Substitutions in an antibody Fv against a Brucella ArsR/SmtB transcription factor

The starting design is an antibody Fv that sits across helical and strand surfaces of its target, an ArsR/SmtB family transcription factor from Brucella pseudogrignonensis. All structures and binding effects here are computational predictions, not experimental measurements.

Target: MILQILRAFCPSNNLNCETDVSLKSLVNDPKSLTEFSDTLQGLANSHRLAIISRLQDREMSVGDLAKDLEISPSSLSRHLAKLKEAGFVTIRSDGKNRIYAANKHAIAYFATRLRVLLNNSTR

Starting design: VH: QVQLQQPGAELVKPGASVKMSCKASGYTFAGQIITWVKQRPGQGLEWIGDILMVAGVTNYNEKFKSKATLTVDTSSSTAYMQLRSLTSEDSAVYYCARSRLERGGQIGPLDYWGQGTSVTVSS VL: DIVLTQSPVSLAVSLGQRATISCRASESVFDDDDDYMYWYQQKPGQAPKLLIYRNSNLYSGIPARFSGSGSRTDFTLTIHPVEADDVATYYCQQHDGNRLTFGGGTKLEIK

Predicted structure:
Amino acid sequence: MILQILRAFCPSNNLNCETDVSLKSLVNDPKSLTEFSDTLQGLANSHRLAIISRLQDREMSVGDLAKDLEISPSSLSRHLAKLKEAGFVTIRSDGKNRIYAANKHAIAYFATRLRVLLNNSTR
Amino acid sequence: QVQLQQPGAELVKPGASVKMSCKASGYTFAGQIITWVKQRPGQGLEWIGDILMVAGVTNYNEKFKSKATLTVDTSSSTAYMQLRSLTSEDSAVYYCARSRLERGGQIGPLDYWGQGTSVTVSS
Amino acid sequence: DIVLTQSPVSLAVSLGQRATISCRASESVFDDDDDYMYWYQQKPGQAPKLLIYRNSNLYSGIPARFSGSGSRTDFTLTIHPVEADDVATYYCQQHDGNRLTFGGGTKLEIK
Repeated sequence: MILQILRAFCPSNNLNCETDVSLKSLVNDPKSLTEFSDTLQGLANSHRLAIISRLQDREMSVGDLAKDLEISPSSLSRHLAKLKEAGFVTIRSDGKNRIYAANKHAIAYFATRLRVLLNNSTR
Repeated sequence: QVQLQQPGAELVKPGASVKMSCKASGYTFAGQIITWVKQRPGQGLEWIGDILMVAGVTNYNEKFKSKATLTVDTSSSTAYMQLRSLTSEDSAVYYCARSRLERGGQIGPLDYWGQGTSVTVSS
Repeated sequence: DIVLTQSPVSLAVSLGQRATISCRASESVFDDDDDYMYWYQQKPGQAPKLLIYRNSNLYSGIPARFSGSGSRTDFTLTIHPVEADDVATYYCQQHDGNRLTFGGGTKLEIK
């Protein structure tokens, strides 16, 4: 079922298809697995998971996040940078403040690809 | 031959709701996002929101959160938008367009557009 | 939200001449080595059509007389030479990963 859904979205030899989420492509391409693993490592920290959880509910400034998570603003800024590099947060300005939000589409897409990889739906 | 098929016109009464479709056909892909855009007669383009087809996850323009609901039927590659509590201000052409989720969480261009659904709210 | 301000609101250009359309963003749209600015053409009664992606890249099938330039907050769509088929309204657009905004549009007419 999940594999059929993914095939419907990205048929082979489509020039407009830049992302290949088929299990075959992900598993058999070392570069794609490395990139996926690097993205996964962006979430592999308790503070970064907590940040994502908070940001699913609302946008927050660095100061508000730091207070809520009870960590220093400088430590939080480093975690936010890693989440940004992985594509899991977006940033906008609100006057002098930088406001972070979860990148809902990127997170959901990553979760879908992880589920396909782990469920071994191609057996 | 990517196509986004939309119904041509809807005539509705004030206070009612309307649900319109956007059926994607041709080459599709994982990470496909359907974006909805409003254009009143003689006016510019206004973003309503978007939805990740594979997961049904949505983002909305705050202005439209109480007006529009975006859904998807992944098995038929069809996105839907429901507009509620219609007033004359909702009389417009409503386009669906697609984009893709790219590396790093960036969103690509609106590379294909439906022909639009003309909604007329009239007593 | 990133506000996109287009100028002029309208312009009239003689056939064969240069049309220049400006889009100014309230914040930089630069991210990951690219400027995430997009340009669309909309002819009367039609859906918009993609012209330029990521500032300066010409979309497939679009004539080379269309070009995009600029960086960060200041962007320009150039049409040279202008042809009769270019009568349309032109929109700039950005997307920051969550929110999308359009410029107000610039109507091009032939003198």

Residues are numbered sequentially along each chain, not by an antibody scheme. Heavy Ile33, Leu52, Val54, Val57 and Leu101 gather around the target helix bearing His105, Ala108 and Tyr109, and heavy Asp50 hydrogen-bonds to that histidine. Light Glu27 and Asn98 reach target strand residues Ser93 and Thr90, respectively, while light Asp31 forms a salt bridge with target Lys84.

1. Compared with the starting design, does the heavy T28Q, G31H and I51Y mutant have improved binding?

Result: No, predicted binding declines. Heavy His31 in CDR-H1 rests against target Tyr109, which glycine only grazed, but heavy Gln28 has no stable contact and Tyr51 remains peripheral. The Fv shifts and gains hydrogen bonds to the target backbone, so the contacts do not explain the decline.

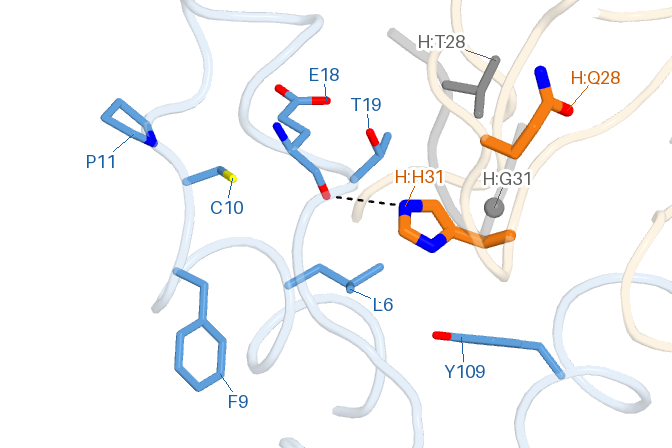
Heavy G31H and T28Q near target Cys10, Pro11 and Tyr109, with old side chains gray, new ones orange and target residues blue. Throughout, dashed lines are the polar contacts of just the one model drawn; a bond that most other predictions lack is treated as absent in the text.

2. Should I prioritize heavy T28G, G31K and L52F when choosing which binders to make?

Result: No, deprioritize this mutant; computed binding falls. Heavy Phe52 in CDR-H2 covers target His105, Ala108 and Tyr109, as leucine did. Heavy Lys31 reaches that tyrosine, but the pose moves and heavy Ala30 loses it. The bulkier ring may fit the helix less well, though its effect is not isolated.

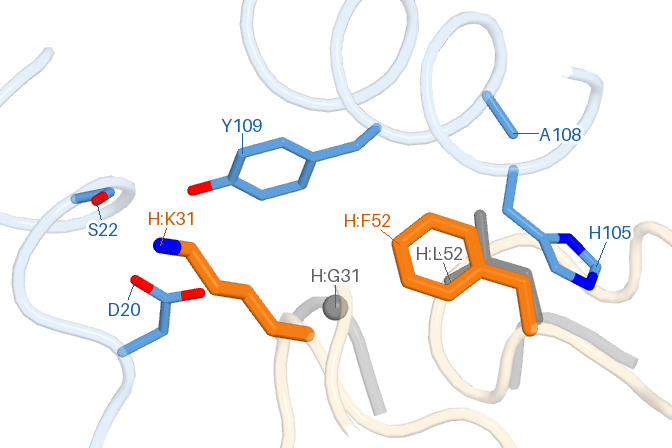
Heavy L52F and G31K beside target His105, Ala108 and Tyr109.

3. Consider heavy T28W, L52S and M53A. Do they raise, lower or preserve binding?

Result: They lower predicted binding sharply. The mutant cannot be placed reliably on the target. Heavy Thr28 and Met53 made little or no contact, so replacing the hydrophobic Leu52 with a small polar serine is a plausible cause, although the large tryptophan could also interfere.

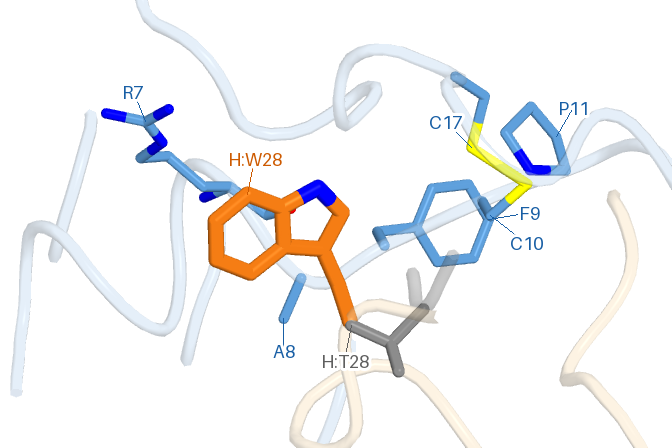
Heavy T28W near target Phe9, Cys10, Pro11 and Cys17.

4. Should I expect heavy A55I and L101Y to boost binding?

Result: No, expect a large decline. No dependable binding arrangement emerges. Heavy Leu101 in CDR-H3 lay against target His105, Ala106 and Tyr109, while heavy Ala55 brushed target Ala108 and Thr112. Enlarging both may crowd the helix.

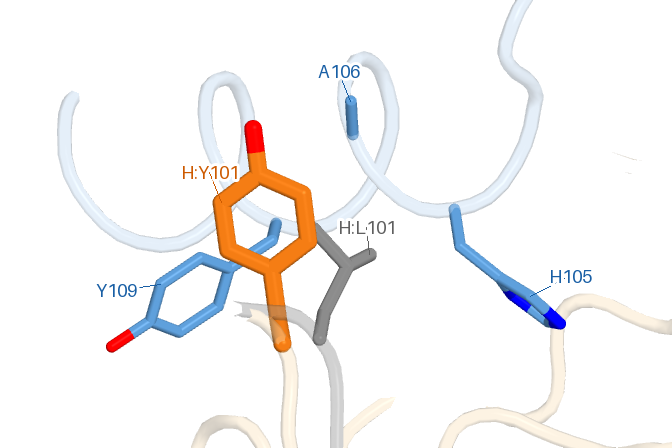
Heavy L101Y with target His105, Ala106 and Tyr109.

5. Does the light V29A mutant retain, exceed or fall short of the binding of the running best?

Result: It roughly retains predicted binding and is not carried forward. Light Ala29 in CDR-L1 skims target Ile91 and Arg92, whereas valine had no lasting contact. As the Fv moves, light Asp31 trades its salt bridge with target Lys84 for one with target Arg98, perhaps an even exchange.

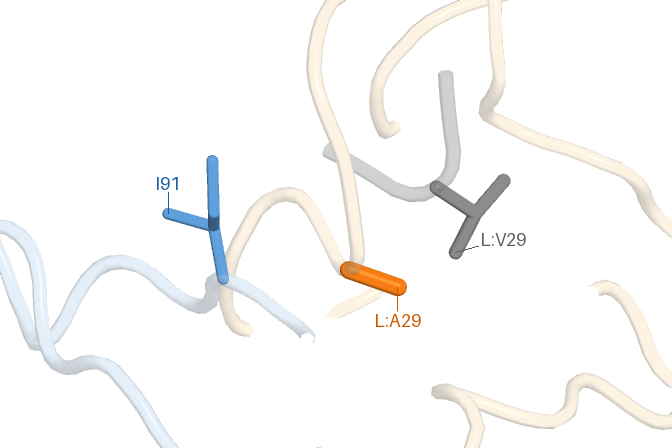
Light V29A near target Ile91, with the old binder laid onto the new pose.

6. Compared with the running best, does the light D96E mutant have improved binding?

Result: Yes, predicted binding improves, making this the running best. Light Asp96 in CDR-L3 only grazed target Thr90; glutamate, one carbon longer, lies against target Arg92, where its reach and negative charge probably help. In the shifted pose, light Asp32 and Arg99 form salt bridges with target Lys84 and Glu59, respectively. Light Asn98 switches its hydrogen bonding to target Asn103, and light Glu27 loses its bond to the target backbone.

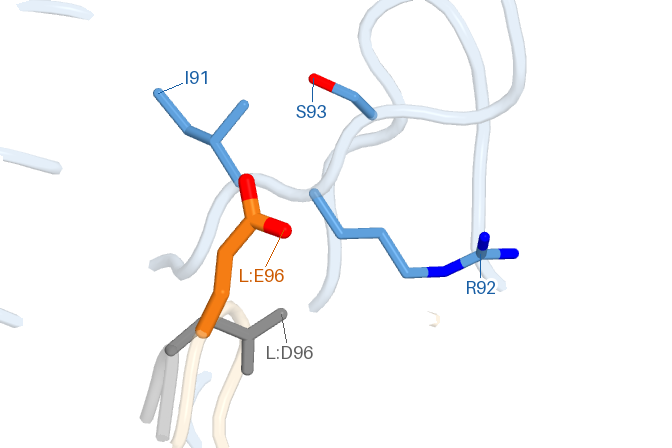
Light D96E beside target Ile91, Arg92 and Ser93.

7. Should I prioritize heavy G104S with light D32W and G97R?

Result: No; modelled binding falls steeply. Heavy Ser104, like glycine, hardly meets target Gly87. Light Trp32 spreads over target Leu3, Arg7, Lys84 and Glu85 but gives up the salt bridge to that lysine. Light Arg97 presses on the strand that glycine only skimmed, putting positive charge by target Arg92, and light Glu96 loses its contact there. Charge matching may matter more here than added surface.

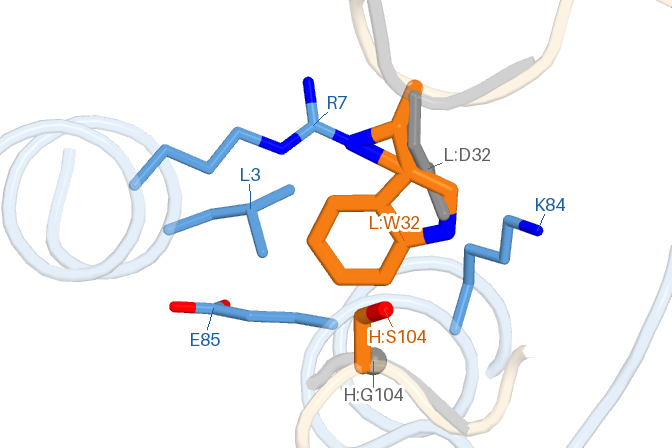
Light D32W and heavy G104S with target Leu3, Arg7, Lys84 and Glu85, the old binder overlaid on the new pose.

8. Consider light R99N. Does it raise, lower or preserve binding?

Result: It lowers predicted binding. Light Arg99 paired with target Glu59 and leaned on target Arg92 despite their like charges. The short, neutral asparagine scarcely reaches that glutamate, and light Asn98 loses its bond to target Asn103. New heavy-chain hydrogen bonds in the altered pose apparently fail to compensate.

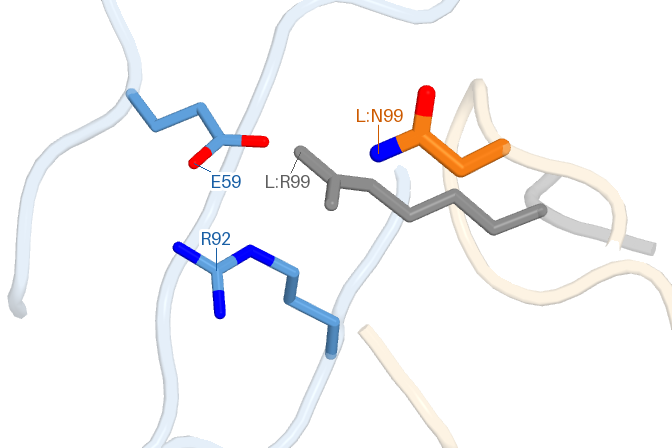
Light R99N with target Glu59 and Arg92.

9. Should I expect heavy I33V to boost binding?

Result: No, expect a decline. Valine in CDR-H1 still contacts target His105, but the Fv shifts and light Asp32 loses its salt bridge with target Lys84. Isoleucine's extra carbon may help seat the whole Fv.

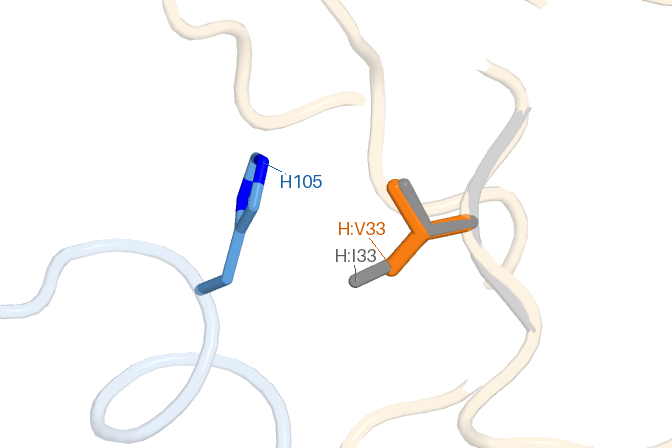
Heavy I33V beside target His105, with the old binder laid onto the new pose.

10. Does the mutant with heavy V54Q and Y112L and light G97K retain, exceed or fall short of the binding of the running best?

Result: It is predicted to fall far short, and its placement is uncertain. Heavy Val54 rested on target Thr112, while heavy Tyr112 only brushed target Pro11. Light Lys97 would add bulk and positive charge near target Arg92, as Arg97 did, but neither mutant isolates that effect.

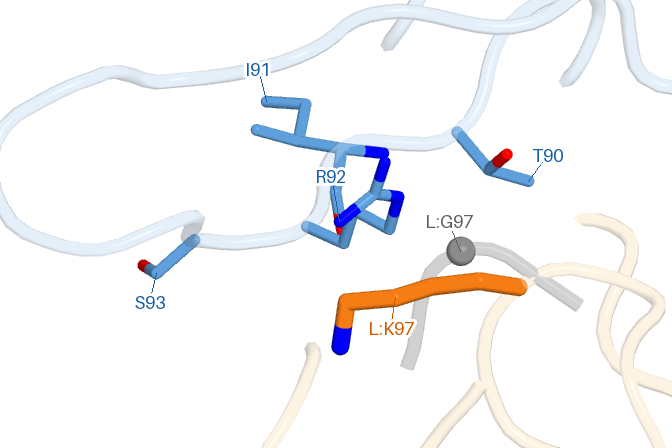
Light G97K by target Thr90, Ile91, Arg92 and Ser93.

11. Compared with the running best, do heavy Y27N and D50V with light Y59N improve binding?

Result: No, computed binding declines greatly. No trustworthy pose is found. Neither tyrosine had much contact in the running best, whereas heavy Asp50 hydrogen-bonded to target His105. Valine cannot make that bond, so it is the likeliest cause.

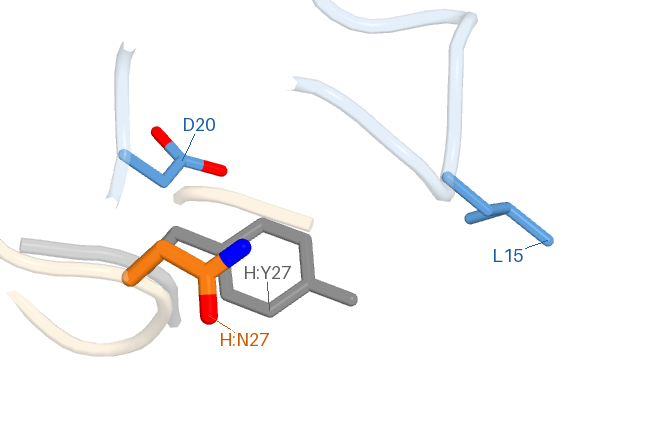
Heavy Y27N near target Leu15 and Asp20, with the mutant laid onto the earlier pose.

12. Should I prioritize heavy Y27T, G31N and I51V?

Result: Yes; predicted binding rises, and all three join the running best. Heavy Asn31 settles against target Tyr109, which glycine hardly reached, and heavy Asn59 gains a hydrogen bond to target His105. Heavy Thr27 and Val51 touch the target only faintly. Heavy His31 and Lys31 also reached the tyrosine in mutants that fared worse, so that contact alone guarantees nothing, and the credit stays with the set.

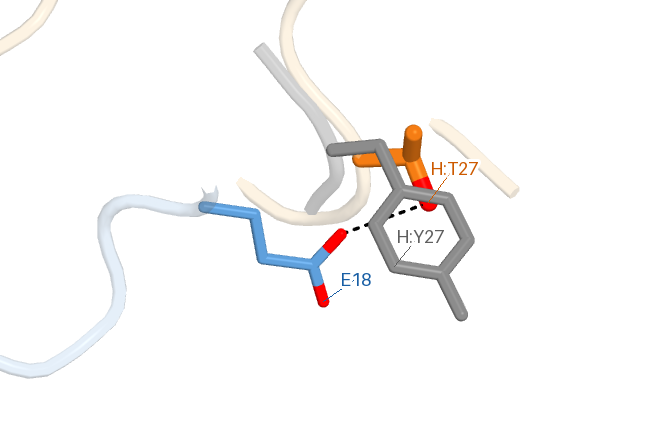
Heavy Y27T near target Glu18, with the old binder overlaid on the new pose.

13. Consider heavy D50K. Does it raise, lower or preserve binding?

Result: It lowers predicted binding drastically, leaving no well-defined complex. A short, acidic hydrogen-bond partner for target His105 becomes long and positive. This lone substitution, in line with the earlier valine mutant, suggests that the site depends on aspartate's size and chemistry.

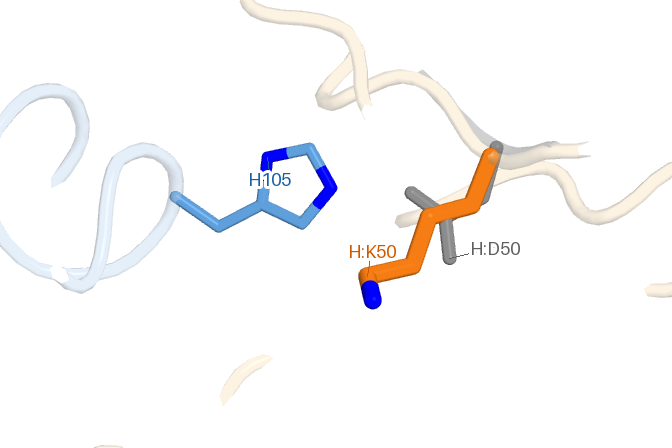
Heavy D50K beside target His105, with the mutant placed in the earlier pose.

14. Should I expect heavy I33L with light N98I and R99K to boost binding?

Result: No, expect a decline. Heavy Leu33 still meets target His105, although heavy Asn59 loses its bond there. Light Lys99 keeps the salt bridge to target Glu59 but stops resting on target Arg92, while staying near its charge. Nonpolar light Ile98 forfeits the hydrogen bond to target Asn103. Any of these losses could contribute.

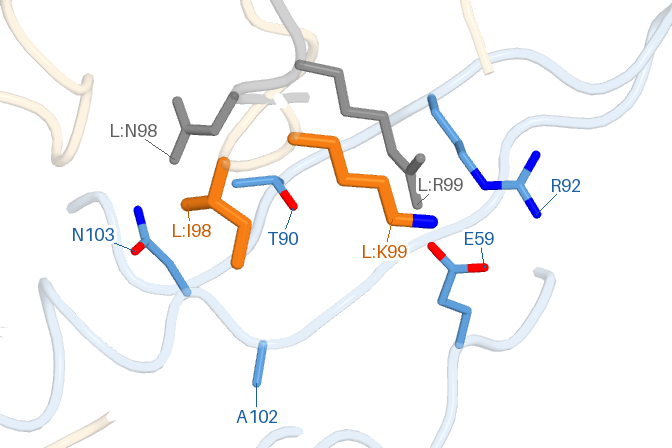
Light R99K and N98I with target Glu59, Thr90, Arg92 and Asn103.

15. Does the light N98H and R99T mutant retain, exceed or fall short of the binding of the running best?

Result: It falls short in the prediction. Light His98 lacks the bond to target Asn103, and light Thr99 loses hold of target Glu59 and Arg92. A new backbone hydrogen bond from heavy Thr58 to target Lys104 seems too little to replace them.

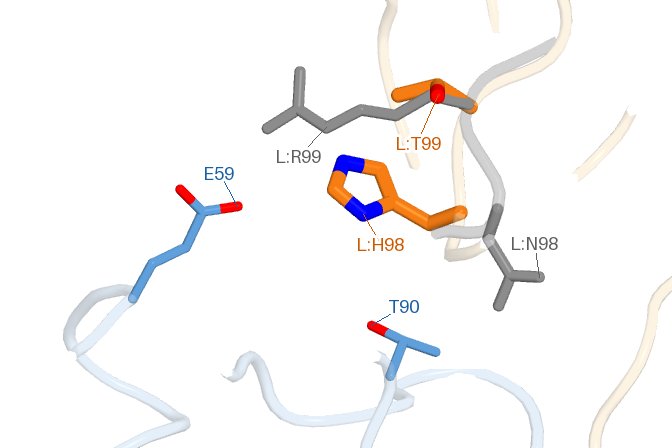
Light N98H and R99T near target Glu59 and Thr90, with the old binder laid onto the new pose.

16. Compared with the running best, does the heavy V57S and R103K mutant have improved binding?

Result: Yes, modelled binding improves, and both enter the running best. Heavy Val57 lay on target Lys104 and Ala108 and used its backbone to bond to target His105; serine nestles against that histidine and offers it a hydroxyl. Heavy Lys103 forms a salt bridge with target Glu35, where arginine had no steady partner, and heavy Ala55 now meets target Ala108. Either substitution, or both, may be responsible.

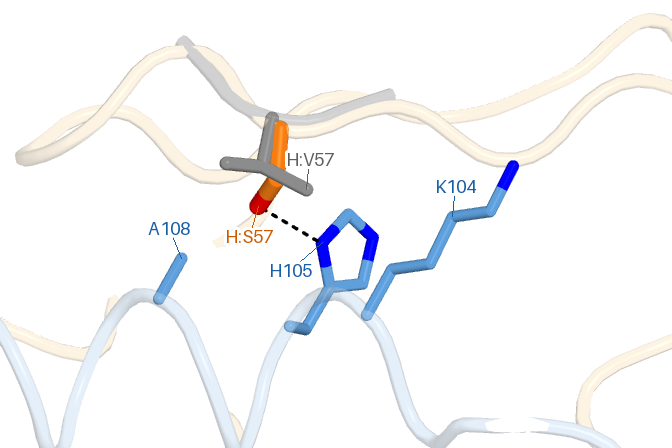
Heavy V57S with target Lys104, His105 and Ala108, the old binder overlaid on the new pose.

17. Should I prioritize heavy L52Y with light Y53K?

Result: No; predicted binding falls sharply. Heavy Tyr52 touches the same helix residues as leucine, and light framework position 53 has no stable contact either way. Yet the salt bridges from heavy Lys103 and light Asp32 disappear, as does the packing of heavy Ala55. Like phenylalanine, tyrosine may be too bulky here, though the framework substitution could also act indirectly.

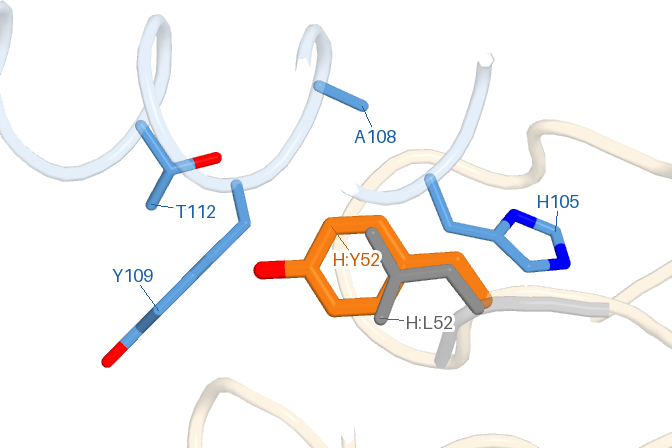
Heavy L52Y with target His105, Ala108, Tyr109 and Thr112, the old binder laid onto the new pose.

The overall best is mutant 16, predicted to bind far better than the start, with a confidently modelled interface. It carries light D96E and heavy Y27T, G31N, I51V, V57S and R103K.

Final design: VH: QVQLQQPGAELVKPGASVKMSCKASGTTFANQIITWVKQRPGQGLEWIGDVLMVAGSTNYNEKFKSKATLTVDTSSSTAYMQLRSLTSEDSAVYYCARSRLEKGGQIGPLDYWGQGTSVTVSS VL: DIVLTQSPVSLAVSLGQRATISCRASESVFDDDDDYMYWYQQKPGQAPKLLIYRNSNLYSGIPARFSGSGSRTDFTLTIHPVEADDVATYYCQQHEGNRLTFGGGTKLEIK

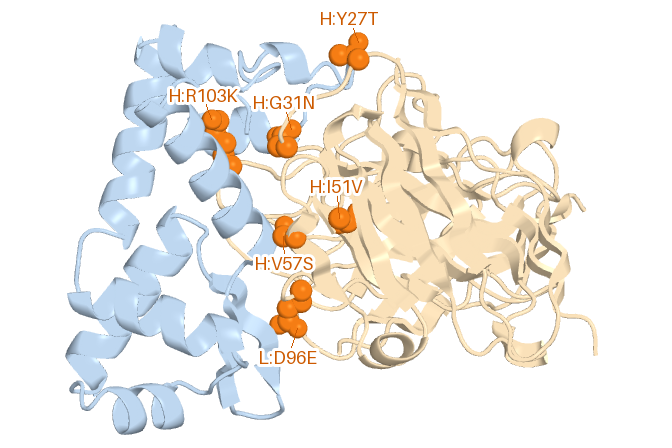
The whole final complex, with the target pale blue, the binder pale orange and side chains that differ from the start as orange spheres.

The predictions favor a snug fit around target His105 and its helix. Aliphatic side chains at heavy Ile33, Leu52 and Leu101 supply the packing, while short polar ones at heavy Asp50, Ser57 and Asn59 hydrogen-bond to the histidine. Single substitutions support heavy Ile33 and Asp50 most directly.

Beyond that helix, they favor matched charges with enough reach: light Glu96 by target Arg92, light Arg99 by target Glu59, light Asp31 and Asp32 by target Lys84, and heavy Lys103 by target Glu35. Light Asn98 adds an amide partner for target Asn103.

The predictions argue against lysine at heavy 50, valine at heavy 33 and short neutral residues at light 99. Less certainly, since the evidence comes from combined substitutions, they also discourage aromatic rings at heavy 52 and 101, serine at heavy 52, large positive residues at light 97, and giving up light Asp32 or Asn98.